The target is the ENTH domain of human Epsin-1.

Target sequence: NIVHNYSEAEIKVREATSNDPWGPSSSLMSEIADLTYNVVAFSEIMSMIWKRLNDHGKNWRHVYKAMTLMEYLIKTGSERVSQQCKENMYAVQTLKDFQYVDRDGKDQGVNVREKAKQLVALLRDEDRLREER

Starting nanobody, numbered sequentially along the chain: QVQLQESGGGLVQPGGSLRLSCAASGFTFSDYYMYWVRQAPEKGLEWVSTISSKTSDTYYKDSVKGRFTVSRDNAKNTLYLQMNSLKPEDAAQYYCAREKDGFMASGQLDYRGQGTQVTVSS

Predicted starting complex, target first:
């Protein structure tokens, strides 16, 4: 089997959305935001973000951090980021129902659900402001 | 009032070992994820290890995996970090820290102690 070699952009997104109970740093997210202005890197970044958003269960940090990164990129990266997120708003909205309770009995899914609410609100507010302009 | 007090640091040669302790008070220790973080001079805060509350699941930064072991004794309200095969790059002020309450995100900390110094030199 062929070993997959991730691009620079893909490596950065994977690092920013890892299961580590730490991160991502603002400097890493800023680097990714700069890359969103390159057409090829933009596609790789967004594809990896959506892949991480589709995780579940014990990989809840993948989902949470993908939304954190998405929020940062909406605010600081290429306008194409927010456009694509708005086109796929339904996928973000489904995360309001995300469920995961860890082995300690702690409801870690609440972190994902609350971030999803914040992200949907951001996208709707930005869309309204753009329409007014 | 939440208090965290680190101890056990010191000077050690490369390849040596140290065991850090963190005495906790002022909160229900067994309900919280606990963190070890470190800071070298003129550098930012670096995550080292995390341990979950009841099941004591452990997480490690890649550069320390296999060399460091985090543990906790909930009956004694104490967090530990066993550091083996120490390298010069491990030299830093080490802090224990408590996770943030409420909507926890990875790497968010409420409190940390004053720290304990680890120095690695030949």
């Amino acid at each position: 089997n062929i070993v997959h070699n991730y691009s620079e952009a893909e490596i950065k997104v994977r690092e920013a959305t890892s299961n580590d109970p730490w991160g991502p740093s603002s400097s890493l997210m800023s680097e990714i935001a700069d890359l969103t202005y390159n057409v090829v890197a933009f596609s790789e970044i967004m594809s990896m973000i959506w892949k991480r958003l589709n995780d579940h269960g014990k990989n809840w940090r993948h989902v949470y951090k993908a939304m954190t990164l998405m929020e940062y990129l909406i605010k600081t990266g290429s306008e194409r980021v927010s456009q694509q997120c708005k086109e796929n708003m339904y996928a973000v909205q489904t995360l309001k129902d995300f469920q995961y309770v860890d082995r300690d009995g702690k409801d870690q899914g609440v972190n994902v659900r609350e971030k999803a609410k914040q992200l949907v609100a951001l996208l709707r507010d930005e869309d309204r402001l753009r329409e007014e302009r | 009032q939440v208090q965290l007090q680190e101890s056990g640091g010191g000077l050690v040669q490369p390849g040596g070992s140290l065991r850090l302790s963190c005495a906790a008070s002022g909160f229900t220790f067994s309900d919280y994820y606990m963190y070890w973080v470190r800071q070298a001079p003129e550098k930012g805060l670096e995550w080292v290890s995390t341990i979950s509350s009841k099941t004591s699941d452990t997480y490690y930064k890649d550069s320390v995996k296999g060399r460091f072991t985090v543990s906790r004794d909930n009956a004694k309200n104490t967090l530990y970090l066993q550091m083996n095969s120490l390298k010069p790059e491990d030299a830093a002020q080490y802090y224990c820290a408590r996770e943030k309450d409420g909507f926890m995100a990875s790497g968010q900390l409420d409190y940390r102690g004053q720290g304990t110094q680890v120095t690695v030199s030949s």

All structures and outcomes here are computed predictions, and real binding may differ.

## Trial 1: M104Y and S106R

In the binder's CDR3, M104Y with S106R is predicted to reduce affinity sharply, so the starting design remains the template, the best design so far. Binder M104 makes a backbone hydrogen bond to target N111, while binder S106 skims target P21, W22, G23 and R61. The variant has no reliable pose. The larger side chains may crowd the site, but neither can be blamed alone.

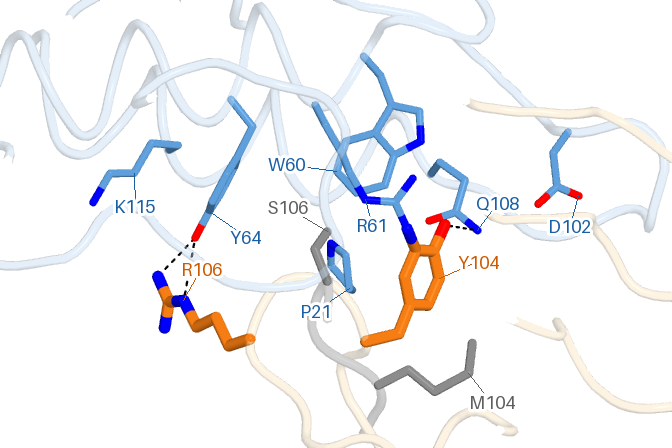
M104Y and S106R near target P21, W60, R61 and Y64, with old side chains overlaid in gray, new ones in orange and target residues in blue. Dashes in these pictures mark polar contacts in a single prediction; only those that persist from model to model count as bonds in the text.

## Trial 2: G102P and S106G

With G102P and S106G in CDR3, the modelled interaction is badly undermined, and the template stays. Binder G102 only grazes target N111, and binder S106 is also lightly engaged, yet the variant cannot be placed with confidence. Proline restricts the backbone and glycine frees it, so a changed loop shape is a plausible cause.

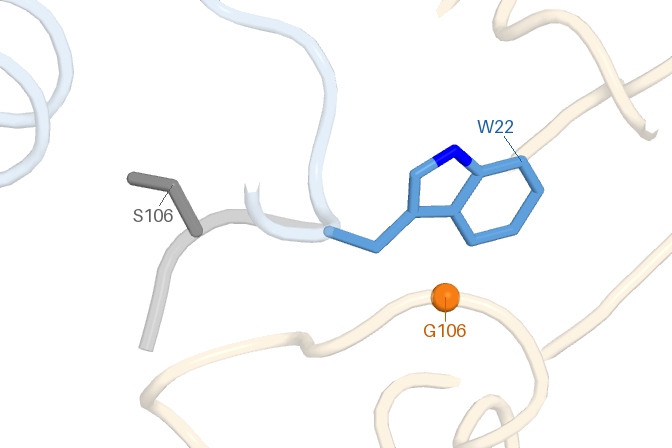
S106G beside target W22, with the old binder overlaid.

## Trial 3: S56G and S106G

Versus the template, the variant with S56G in CDR2 and S106G in CDR3 is probably the weaker binder, and it is dropped. Binder position 56 goes from no steady contact to brushing target D104, while G106 skims only target P21 and R61.

Elsewhere, binder Y35 loses its hydrogen bond to the target P21 backbone and its packing on W22, and binder T50 leaves P21. New packing of binder Y33 on target D104 and K106, and binder L45 on target W22, apparently does not compensate.

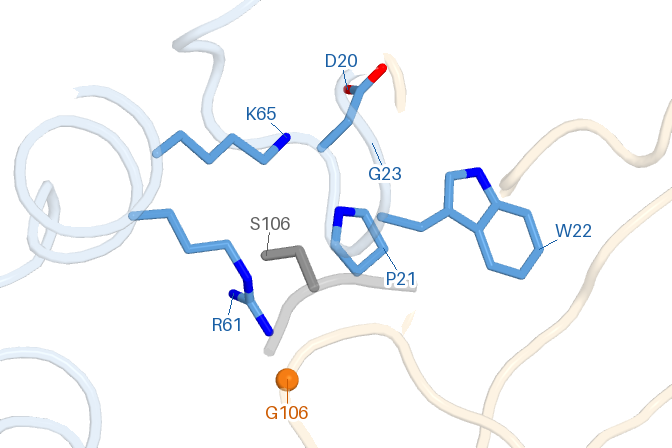
S106G among target D20, P21, W22, G23, R61 and K65.

## Trial 4: S52Y and M104S

S52Y in CDR2 with M104S in CDR3 leaves predicted target engagement far below the template's, so neither is kept. Binder S52 hydrogen-bonds to target D104, and binder M104 has a backbone bond to target N111. No dependable complex emerges after the edits. Tyrosine may be too long to place its hydroxyl where serine does, though its effect is not isolated.

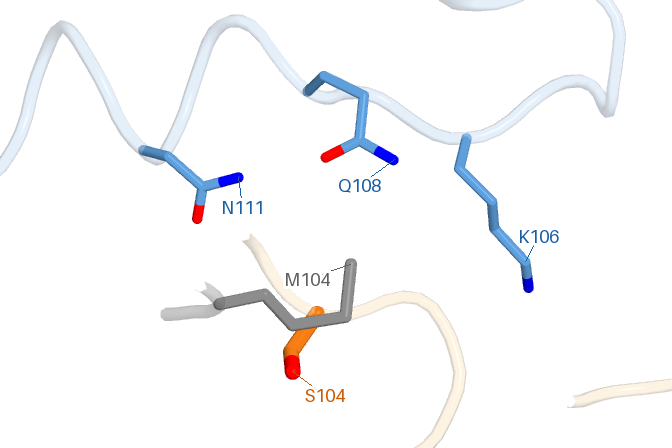
M104S near target K106, Q108 and N111.

## Trial 5: S53D and S106G

S53D in CDR2 with S106G is a strongly affinity-reducing change in the prediction, and the template holds. Binder S53 bonds to target D104 through both backbone and side chain, whereas the variant's placement is uncertain. Aspartate would put one negative charge beside another, which may explain why this pair fares worse than S56G with S106G.

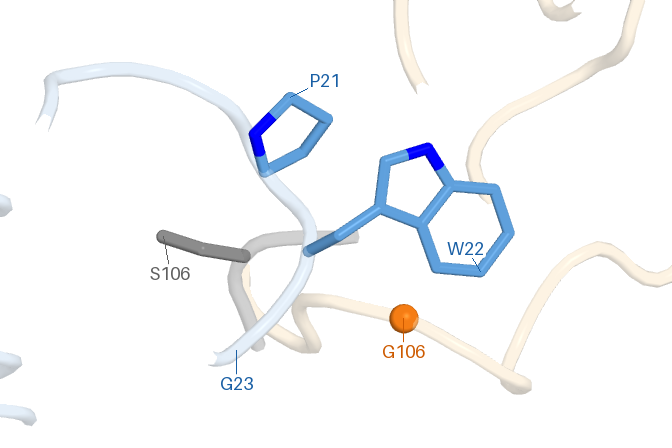
S106G near target P21, W22 and G23, with the old binder overlaid.

## Trial 6: Y59L and A105V

Y59L in CDR2 and A105V in CDR3 severely undermine the computed interaction and are set aside. Binder Y59 rests against target P21, while binder A105 has no steady partner. The variant finds no convincing pose. Aromatic rings pack well against proline, so losing the ring may matter, but branched valine could also disturb CDR3.

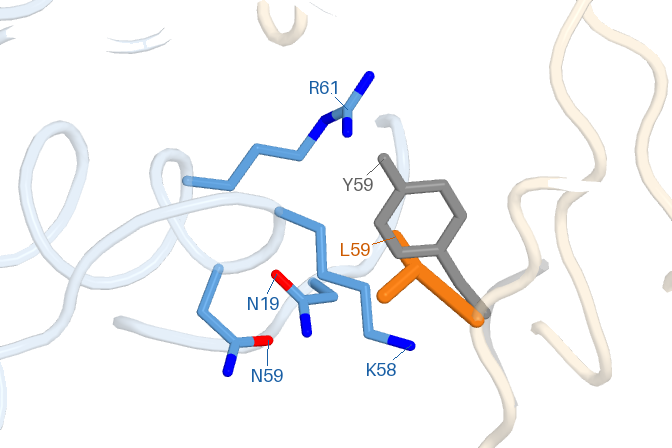
Y59L with target N19, K58, N59 and R61, with the old binder overlaid.

## Trial 7: G107M

The CDR3 variant G107M is expected to bind far more weakly than the template, which is retained. Binder G107 forms a backbone-to-backbone hydrogen bond with target P21, and with methionine the complex is no longer confidently modelled. Glycine probably allows a close approach or backbone geometry that a long side chain hinders.

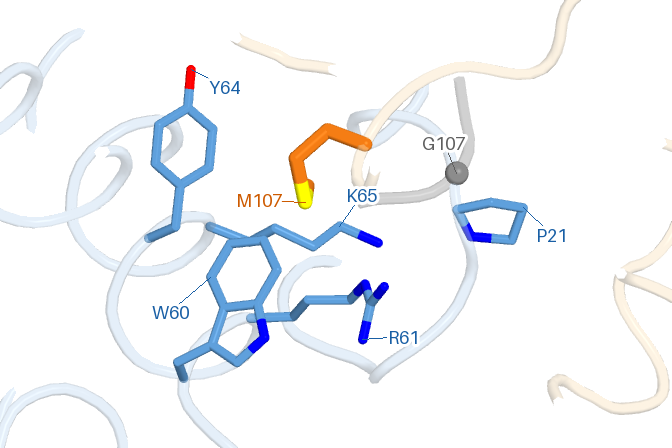
G107M near target P21, W60, R61, Y64 and K65, with the old binder overlaid.

## Trial 8: S53T and S106G

With S53T in CDR2 and S106G, modelled engagement falls steeply, and the template is unchanged. Threonine keeps the hydroxyl that binder S53 offers target D104, yet no trustworthy pose results. Its extra methyl may crowd a tight turn, although both substitutions tried at position 53 come with S106G.

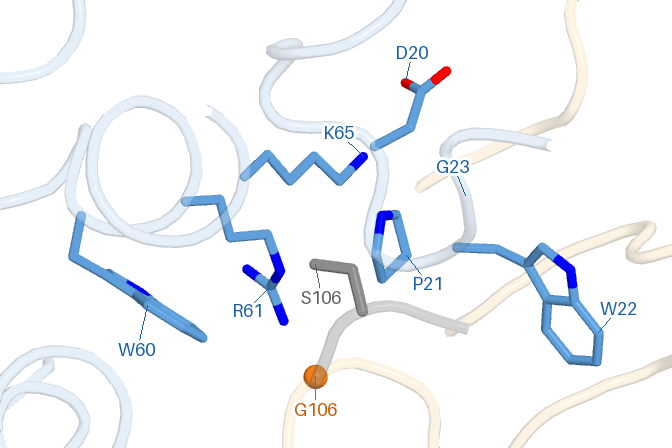
S106G among target P21, W22, G23, W60, R61 and K65.

## Trial 9: Y33T

Y33T in CDR1 is predicted to cause a large loss of affinity and is not carried forward. Binder Y33 hydrogen-bonds to target D102 and Q108, while the variant has no well-defined placement. Threonine likely cannot reach these partners with its hydroxyl, and it also lacks the ring's packing surface.

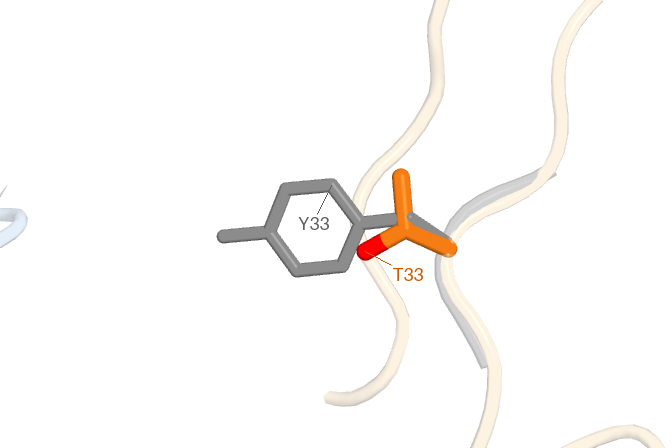
Y33T, with the old binder laid onto the new pose.

## Trial 10: T55R and D57S

Due to T55R and D57S in CDR2, the modelled interaction is reinforced, and this variant becomes the template. Binder T55 packs against target R103 and D104 and hydrogen-bonds to D104, whereas R55 only brushes D104. Binder D57 forms a salt bridge with target R103, whereas S57 has no steady contact.

In exchange, the unedited binder S56 now packs against target R103 and hydrogen-bonds to D104. The loop may settle better, and its more positive charge may suit the nearby target aspartates. The contacts alone do not explain the gain, and neither edit can take sole credit.

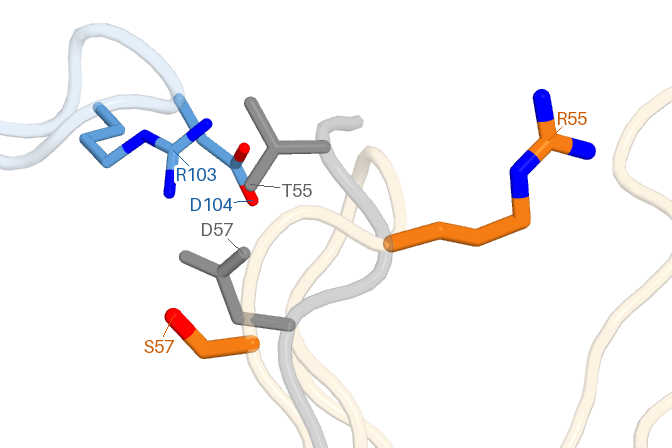
T55R and D57S beside target R103 and D104.

## Trial 11: M104I and S106N

Versus the template, the CDR3 variant with M104I and S106N is predicted to bind slightly more strongly, and both edits are kept. Before the edits, binder M104 only skims target P21, W60 and R61, while I104 packs against target N111. Binder position 106 trades packing on target W22 for G23 and Y64. A snugger fit against the target helices may account for the small shared gain.

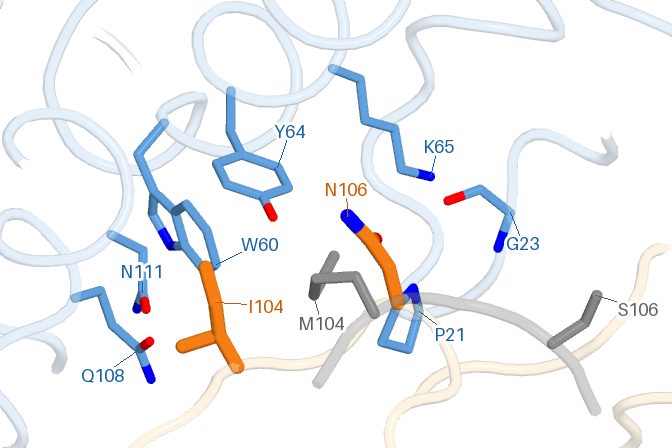
M104I and S106N near target G23, Y64, Q108 and N111, with the old binder overlaid.

## Trial 12: I104T

I104T in CDR3 improves predicted target engagement and enters the template. Isoleucine's packing on target N111 gives way to a hydrogen bond with target Q108 and a backbone hydrogen bond with target R61. Binder N106 also gains a backbone-to-backbone bond with target G23. Threonine keeps a branched shape while adding a hydroxyl, which appears to suit this polar patch.

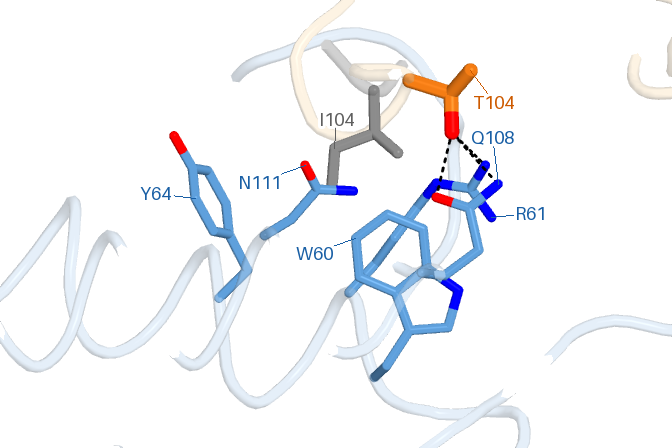
I104T among target W60, R61, Y64, Q108 and N111.

## Trial 13: K54S

K54S in CDR2 is computed to reduce affinity greatly, so the template keeps its lysine. Binder K54 lies against target D104 and makes a backbone hydrogen bond to it, while the variant cannot be reliably positioned. Serine could in principle keep a backbone bond, so the loss points to lysine's length or positive charge.

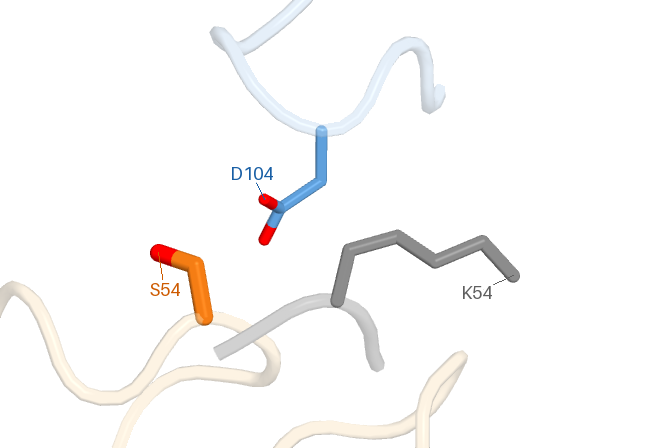
K54S beside target D104.

## Trial 14: N106S and G107M

With N106S and G107M in CDR3, the predicted interaction is undermined, and the template stands. The backbone-to-backbone bonds from binder N106 to target G23 and from binder G107 to target P21 disappear. Instead, binder S106 packs against target P21, and binder M107 against target Y64 and K65.

Binder T104 loses its backbone bond to target R61 and gains hydrogen bonds to target N111, which binder A105 now also contacts. Methionine can therefore be accommodated here, but the new contacts seem a poor exchange for the backbone pairing.

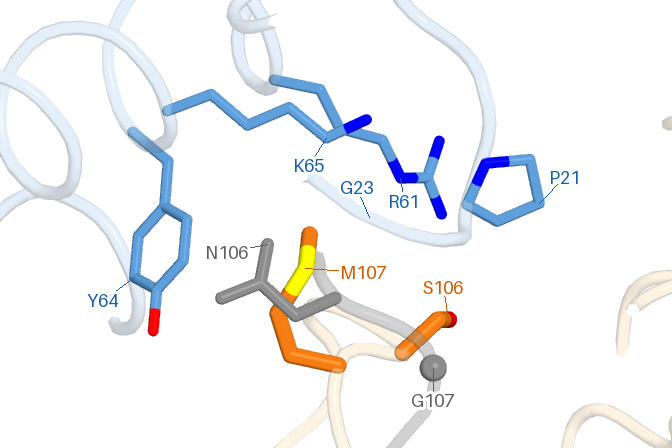
N106S and G107M near target P21, G23, R61, Y64 and K65, with the old binder overlaid.

## The resulting design

The best design comes from trial 12 and carries T55R, D57S, M104T and S106N. It is predicted to bind far better than the start, with moderate confidence in the modelled interface.

Final sequence: QVQLQESGGGLVQPGGSLRLSCAASGFTFSDYYMYWVRQAPEKGLEWVSTISSKRSSTYYKDSVKGRFTVSRDNAKNTLYLQMNSLKPEDAAQYYCAREKDGFTANGQLDYRGQGTQVTVSS

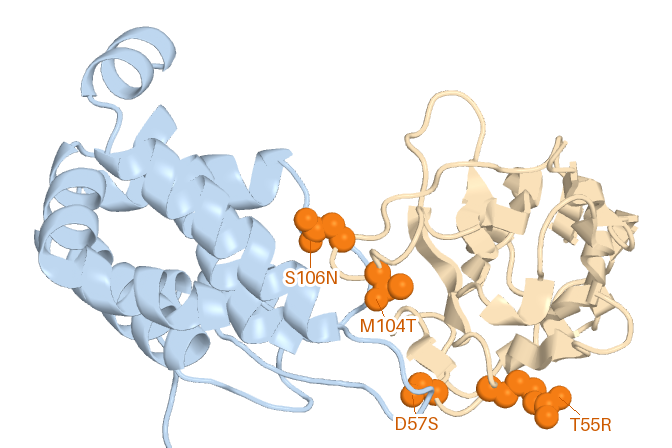
The final complex, with the target in pale blue, the binder in pale orange and the side chains that differ from the start as orange spheres.

## What the predictions favor

Around target P21 and W22, the predictions favor an aromatic and nonpolar surface, supplied by binder Y35, V37, W47, T50, Y59 and L109. Most of these positions are never edited, so their role is inferred from contacts. Binder N106 and G107 pair with the backbone of the same target loop, and glycine is preferred to methionine at 107.

Around target D102, D104 and K106, they favor a long hydrogen-bonding tyrosine at binder 33, small serines at 52, 53 and 56, and lysine at 54. Binder E99 supplies a salt bridge to target K106. Binder R55 and S57 are favored as a pair, even at the cost of the salt bridge to target R103. Against the target helices, binder 104 does best as a small, polar threonine that reaches target Q108.

The predictions argue most directly against Y33T, K54S and G107M, each tested alone. They also disfavor every pair containing S106G and, with the same uncertainty over which edit is responsible, the pairs containing S52Y, Y59L or S106R.